# Editing a nanobody against a plant UBC domain

The target was a UBC core domain-containing protein from Viridiplantae.

Target sequence: MVSRVNEGTFKLTLQFMEDYPNKPPTVRFVSRMFHPNIYADGSICLDILQNQWSPIYDVAAILTSIQSLLCDPNPNSPANSEAARMFSENKREYNRRVREIVEQSWTAD

Starting nanobody, numbered sequentially along the chain: QVQLVESGGGLVQAGGSLRLSCAASGRTSSTYPMGWFRQAPGKEREIVGAISASGTGTYYADSVRGRVTISRDYAQNTVYLQMNSLKPEDTAVYYCAALPLIPYGTFKDESLWKYWGQGTQVTVSS

In silico complex, binder last:
Amino acid sequence: MVSRVNEGTFKLTLQFMEDYPNKPPTVRFVSRMFHPNIYADGSICLDILQNQWSPIYDVAAILTSIQSLLCDPNPNSPANSEAARMFSENKREYNRRVREIVEQSWTAD
Amino acid sequence: QVQLVESGGGLVQAGGSLRLSCAASGRTSSTYPMGWFRQAPGKEREIVGAISASGTGTYYADSVRGRVTISRDYAQNTVYLQMNSLKPEDTAVYYCAALPLIPYGTFKDESLWKYWGQGTQVTVSS
């Protein structure tokens, strides 16, 4: 699964189990990410994939929510403390690091 | 932009049935989860139920579970709320709504729903 955010291209996996849609799919970025709400292992701190899950969220809704999260980090769900601190305290450096990751995504294998 | 128009409301006796319709028009309205809310006089608007864009997932509030069914007709771009075994407590204005973005919070919170119809009155007499 490939998604675009801030002109970057990022790969993620969605694993649907037999209990879907009663339980959320497991969603994980394969591409390297630098984002306040994305863990080092690529998992995502997003409440609709956890305690706010509902069967009414299909793949399109999940992807739209992830795209929105990438553009607008949630300060209340820090998963990467360096990215979260940098986002809040040094926006210029945060933007530079994000740009580097975006540029890496253009050449990623 | 999505436009939603409800229809099918009216007066019905307790124990009866009624089907509400929500005709959607505009950009890609069939790609959003859709829901039904209701607001009784003097009460806050509450969710009745919702359906995924694909139609494979549904939610129903406990107060109506087992008595209502939400379905979609993609050819007509219409969402239905079939209500059975109606009670006087079901008397309310019923609203159709669409949920285009869900970054945080619960879908039960009306403030997350972006597009709304004007509502249709359902009155259940005892």
């Amino acid at each position: 699964m490939v998604s675009r955010v801030n002109e970057g291209t990022f790969k993620l996996t969605l694993q649907f189990m037999e209990d879907y849609p009663n339980k959320p799919p497991t969603v994980r970025f394969v591409s390297r990410m630098f984002h306040p709400n994305i863990y080092a292992d690529g998992s995502i701190c997003l409440d609709i994939l956890q305690n706010q899950w509902s069967p009414i969220y299909d793949v399109a809704a999940i992807l739209t929510s992830i795209q929105s999260l990438l553009c607008d980090p949630n300060p209340n769900s820090p998963a990467n403390s360096e990215a979260a601190r940098m986002f809040s305290e040094n926006k210029r450096e945060y933007n530079r690091r994000v740009r580097e990751i975006v540029e890496q995504s253009w050449t990623a294998d | 932009q999505v436009q939603l128009v409800e229809s099918g409301g009216g007066l019905v006796q307790a124990g009866g049935s009624l089907r509400l319709s929500c005709a959607a028009s505009g950009r890609t309205s069939s790609t959003y989860p859709m829901g039904w809310f209701r607001q009784a006089p003097g009460k806050e608007r509450e969710i009745v139920g919702a359906i995924s864009a694909s139609g494979t997932g549904t939610y129903y509030a406990d107060s109506v579970r087992g008595r209502v069914t939400i379905s979609r007709d993609y050819a007509q771009n219409t969402v239905y709320l079939q209500m059975n075994s109606l009670k006087p407590e079901d008397t309310a204005v019923y609203y159709c709504a669409a949920l285009p973005l869900i970054p945080y919070g619960t879908f039960k919170d009306e403030s997350l729903w972006k597009y709304w119809g004007q509502g249709t009155q359902v009155t259940v007499s005892s």

All structures here were modelled, so read every effect on binding as a prediction rather than a measurement.

## S52V and T58L

With S52V and T58L in CDR2, the nanobody ranked far worse than the starting design. Its S52 had rested against target I56, while T58 only grazed target P55 and I56. The mutant could not be placed reliably on the target. Branched valine may have crowded a spot that suited serine, though leucine could also have contributed.

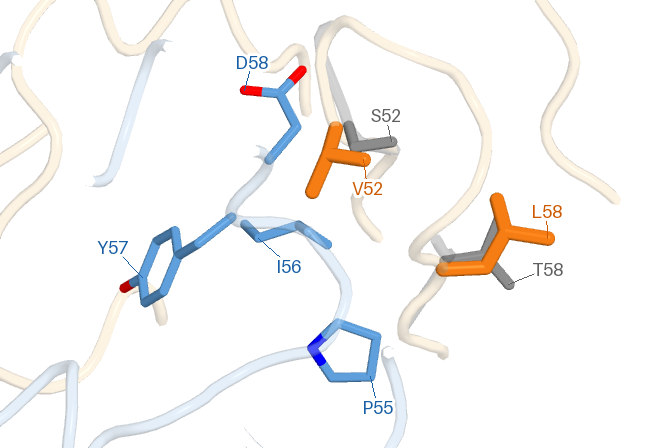
S52V and T58L laid onto the earlier pose, with old side chains in gray, new ones in orange and target P55, I56, Y57 and D58 in blue. Here and below, any dashes link polar atoms that lie close in one sampled model; the discussion ignores those that don't recur across predictions.

## S52V and T58I

Pairing S52V with T58I also ranked far worse, and the starting design remained the parent sequence. Again, no dependable binding mode emerged. The shared valine, at a position that had contacted target I56, was the natural suspect, but both mutants also put a larger hydrophobic residue at binder position 58.

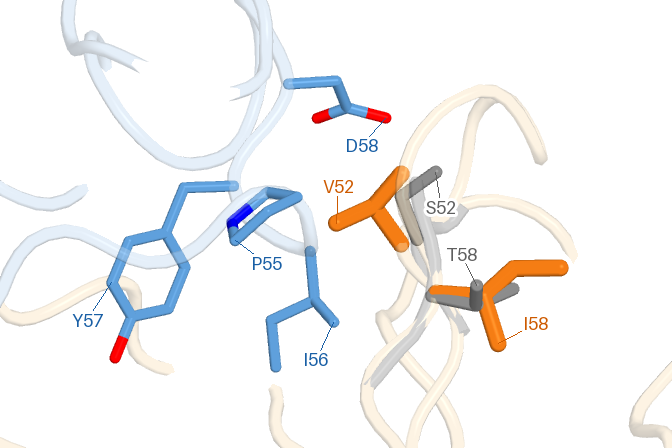
S52V and T58I laid onto the earlier pose beside target P55, I56, Y57 and D58.

## A53K and F107S

A53K with F107S was predicted to be severely damaging. Binder A53 had made a backbone hydrogen bond to target D58, and F107 in CDR3 had covered target S54 and I56. Lysine near an aspartate can look attractive, but there was no trustworthy complex to support a salt bridge. Losing the phenyl ring plausibly removed useful hydrophobic contact.

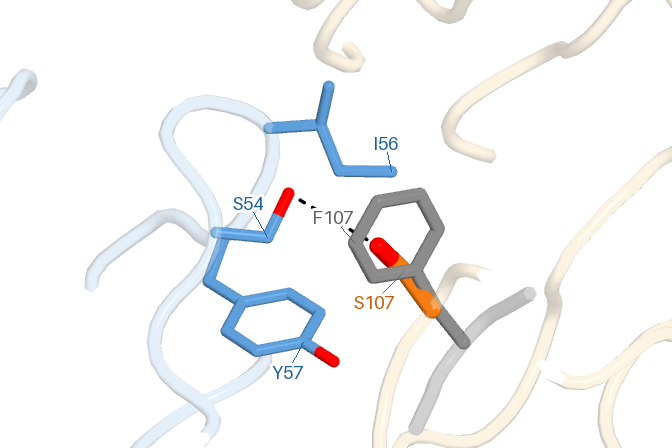
F107S with target S54, I56 and Y57.

## S54T and Y104L

The S54T and Y104L mutant was less likely to bind, by the model. Binder S54 had formed a backbone hydrogen bond to target D58, while Y104 lay across target L46, D47, L69 and N74. Leucine may have been too short or too nonpolar for that mixed patch, although the mutant's uncertain placement left this unconfirmed.

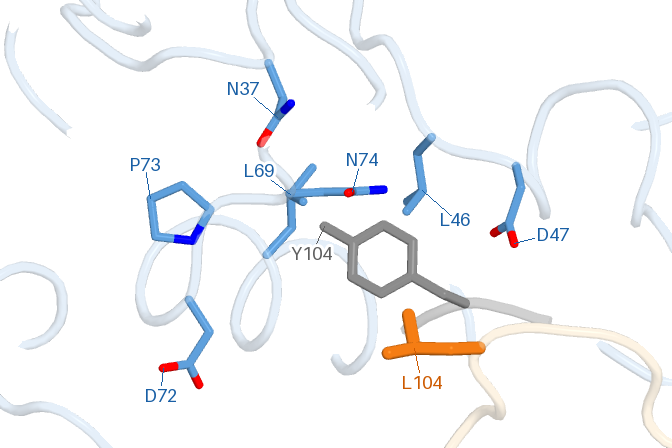
Y104L among target N37, L46, D47, L69, D72, P73 and N74.

## I51W and S52R

Introducing I51W and S52R gave a much worse ranking. Both original residues had met target I56, S52 closely and I51 only marginally. The model found no convincing fit afterward, perhaps because adjacent bulky side chains, one of them charged, could not be accommodated around that hydrophobic residue.

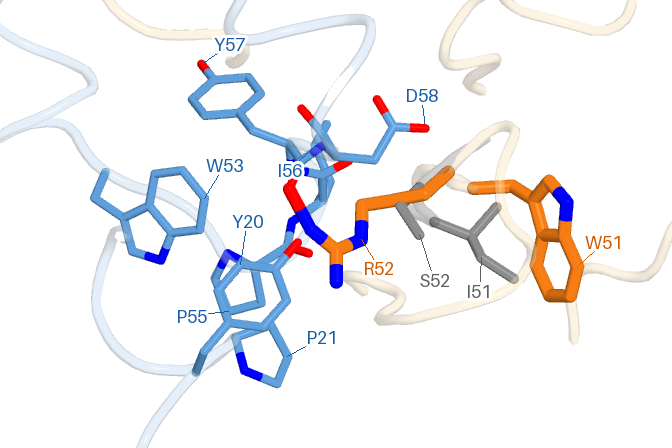
I51W and S52R with target Y20, P21, W53, P55, I56, Y57 and D58.

## P33L and G57K

P33L in CDR1 and G57K in CDR2 together ranked worse than the parent sequence. Binder P33 had brushed target I56, and G57 had brushed target P55 and I56. Such light contacts did not explain why the binding mode became uncertain. Proline and glycine both influence backbone shape, so the cost may have lain in loop geometry.

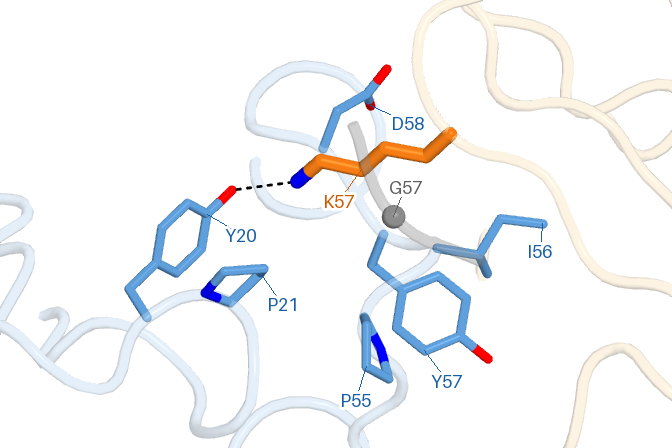
G57K near target Y20, P21, P55, I56, Y57 and D58.

## G57Y and G105S

By the model, G57Y with G105S made binding far less likely. Binder G57 had sat at the edge of target P55 and I56, and G105 had made a backbone hydrogen bond to target D47. No reliable complex was obtained. Glycine permits tight turns and close approaches, and either loop may have needed that freedom.

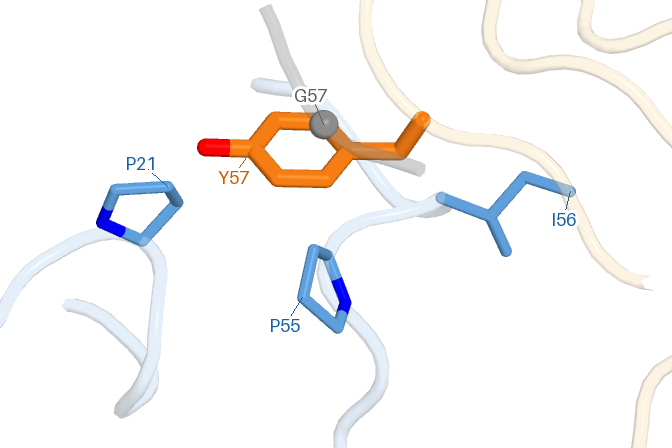
G57Y beside target P21, P55 and I56.

## P33Y and S52P

The prediction for P33Y with S52P was strongly damaging. Both positions had faced target I56, with S52 making the firmer contact, and the mutant had no well-defined position on the target. Removing a proline from CDR1 while adding one to CDR2 could have distorted either loop.

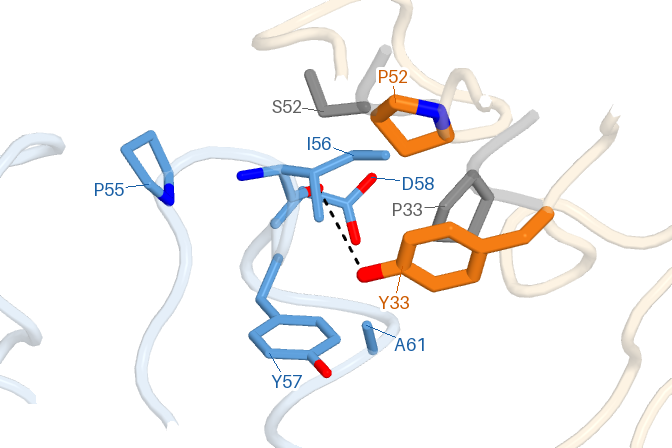
P33Y and S52P with target P55, I56, Y57, D58 and A61.

## A50F and S52W

A50F combined with S52W ranked far below the parent sequence, which was still the starting design. The small binder residues A50 and S52 had both nestled against target I56. Aromatic rings offer more hydrophobic surface, but here they probably took up the space the isoleucine needed, and the model settled on no credible arrangement.

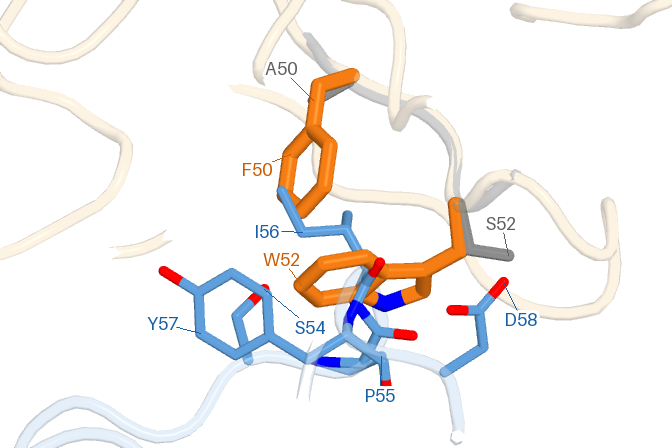
A50F and S52W laid onto the earlier pose with target S54, P55, I56, Y57 and D58.

## S54N and T106S

S54N with T106S was predicted to be advantageous, and this mutant became the parent sequence. Binder N54 kept the backbone hydrogen bond to target D58 and also settled against that residue, where a polar amide is a reasonable neighbour for a carboxylate. Binder position 106 only skimmed target Q52, before and after.

Elsewhere, binder A53 lost its hydrogen bond to target D58, and binder L101 lost its packing against target T64. The fuller contact from asparagine may have outweighed those losses, but neither edit was tested alone.

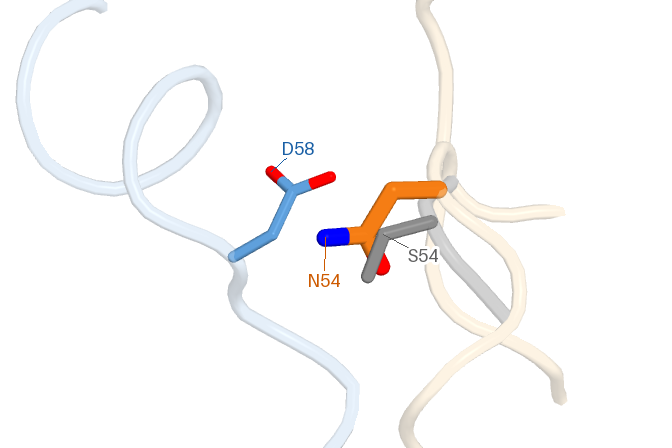
S54N next to target D58.

## Y104W and G105A

Against the new parent sequence, Y104W with G105A ranked far worse. Binder Y104 by then touched target D47 and N74 only lightly, whereas G105 still made its backbone hydrogen bond to target D47. The mutant's placement was unresolved. Even an added methyl group might have disturbed that bond, and the larger indole could have compounded the problem.

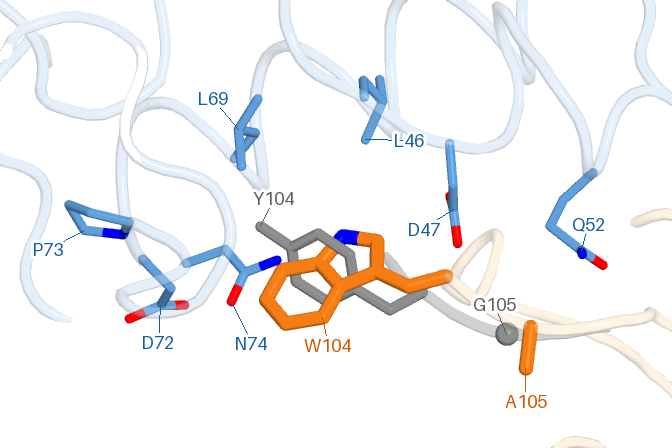
Y104W and G105A with target L46, D47, Q52, L69, D72, P73 and N74.

## S52M and Y104N

The mutant carrying S52M and Y104N was much less likely to bind, by the model. The edits replaced the serine lying against target I56 and the tyrosine grazing target D47 and N74, leaving no interpretable interface. If crowding at binder position 52 was responsible, even a flexible hydrophobic chain could not avoid it.

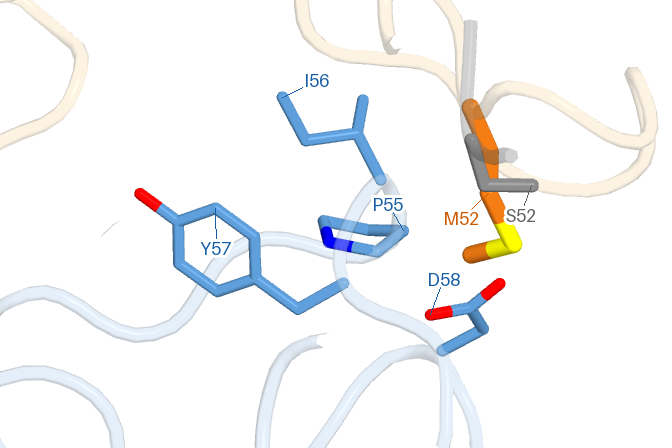
S52M beside target P55, I56, Y57 and D58.

## I51D and G105L

Together, I51D and G105L were predicted to be highly damaging. Binder I51 had scarcely reached target I56, while the G105 backbone had bonded to target D47. With no reliable complex to inspect, two explanations remained plausible: aspartate disturbed the hydrophobic support beneath CDR2, or leucine obstructed the close approach of CDR3.

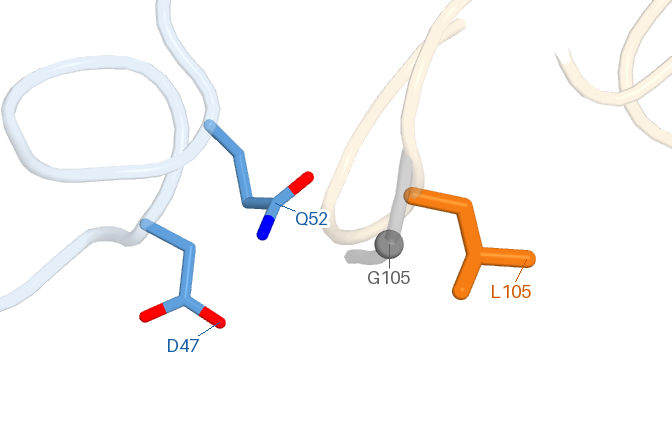
G105L with target D47 and Q52.

## L101S and P103L

L101S with P103L was predicted to be tolerated, ranking about level with the parent sequence, and was not carried forward. Binder position 101 traded a faint contact with target S68 for one with target T64. Where P103 had merely brushed target L46, D47 and S68, leucine leaned on target S68 and L69. Binder I102 also gained packing against target I48. The added contact brought no clear benefit, possibly because losing proline loosened the loop.

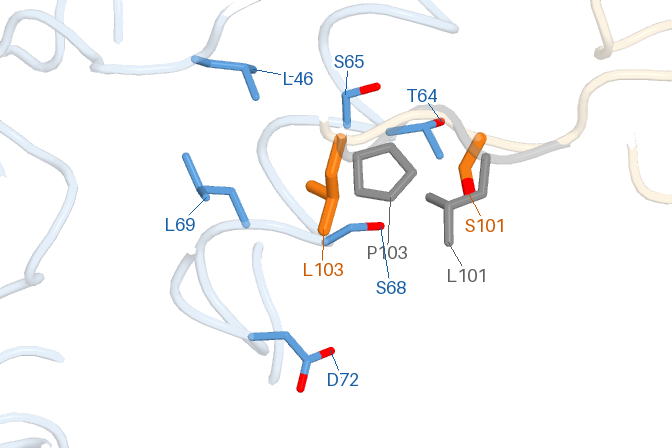
L101S and P103L with target L46, T64, S65, S68, L69 and D72.

## A50G and G57A

A far worse ranking followed A50G and G57A. Binder A50 had pressed against target I56, and G57 had lightly touched target P55 and I56. Removing one methyl group and adding another was enough to leave the binding mode undefined. This suggested a closely fitted region, where shrinking a residue was not necessarily safe either.

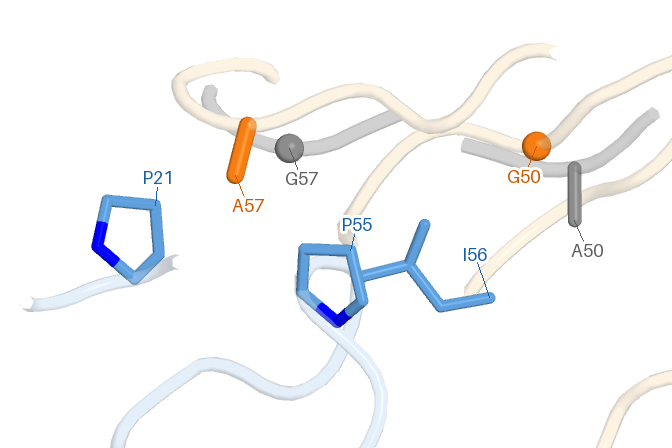
A50G and G57A near target P21, P55 and I56.

## A53G and I102P

The A53G and I102P mutant ranked better and took over as the parent sequence. Binder I102 had been making only glancing contact with target I48 and S65. Proline fitted against target I48, Y57, A61 and S65, and binder L101 regained its packing on target T64.

The compact, nonpolar ring probably suited this largely hydrophobic patch and may have steadied CDR3. Binder position 53 stayed in light contact with target I56 and D58, though glycine could still have helped through backbone flexibility.

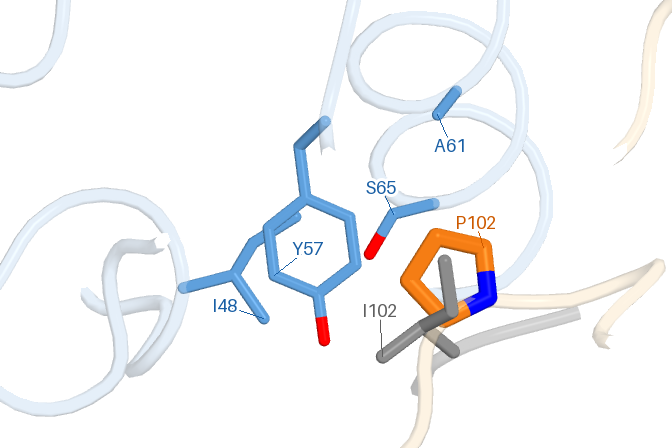
I102P among target I48, Y57, A61 and S65.

## Y104R and L112A

Y104R with L112A made binding more likely, by the model, and both edits entered the parent sequence. Going in, binder Y104 had lain against target D47 and N74. Arginine kept the N74 contact and added a hydrogen bond to the backbone of target D72, a good use of a long side chain tipped with hydrogen bond donors. Binder position 112 had no consistent target contact as either residue, so any contribution from it was probably indirect.

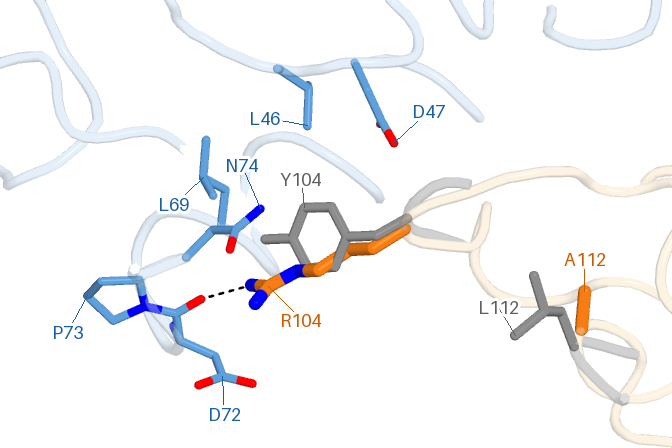
Y104R and L112A, with target L46, D47, L69, D72, P73 and N74 drawn.

## P103K and S106G

P103K with S106G ranked worse, leaving the parent sequence unchanged. Binder P103 had grazed target D47, I48 and Y57, whereas lysine grazed only I48. Binder G106 retained a faint contact with target Q52 and added equally faint ones with target D47 and Y57. Between the edits, binder R104 lost its hydrogen bond to the backbone of target D72, perhaps because a more flexible loop held it less precisely.

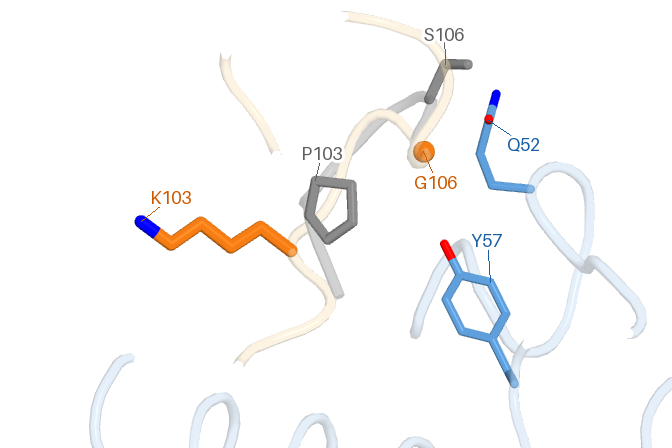
P103K and S106G with target Q52 and Y57.

## The resulting design

The best design came from the Y104R and L112A step and carried A53G, S54N, I102P, Y104R, T106S and L112A. It ranked far better than the start, and its interface was predicted with confidence.

Final sequence: QVQLVESGGGLVQAGGSLRLSCAASGRTSSTYPMGWFRQAPGKEREIVGAISGNGTGTYYADSVRGRVTISRDYAQNTVYLQMNSLKPEDTAVYYCAALPLPPRGSFKDESAWKYWGQGTQVTVSS

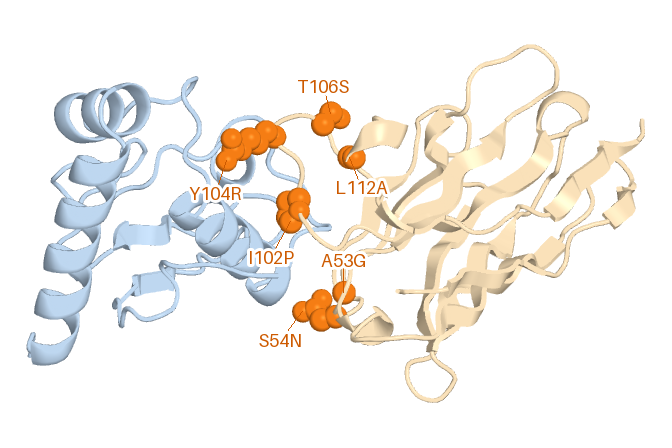
The whole final complex, with the target in pale blue, the binder in pale orange and side chains that differ from the start as orange spheres.

## What this target wants from a binder

The predictions favored a close fit around target I56, with small side chains at binder A50 and S52 and an aromatic ring at F107. Nearby, they favored a polar asparagine at binder position 54, resting on target D58 while keeping its backbone hydrogen bond.

In CDR3, the preferred arrangement set a compact proline at 102 against target I48, Y57, A61 and S65, with arginine at 104 reaching the backbone of target D72 and glycine at 105 bonding to target D47. Binder L101 covered target T64 and S68, although serine there was tolerated alongside P103L in an earlier parent sequence.

The predictions argued against replacing binder S52 with bulkier residues or proline, resizing A50, substituting G57 or G105, and removing the F107 ring. Mutants that changed binder P33 or I51 also ranked lower. Because all edits came in pairs, these preferences remained inferences, with the most consistent warnings attached to S52 and the two glycines.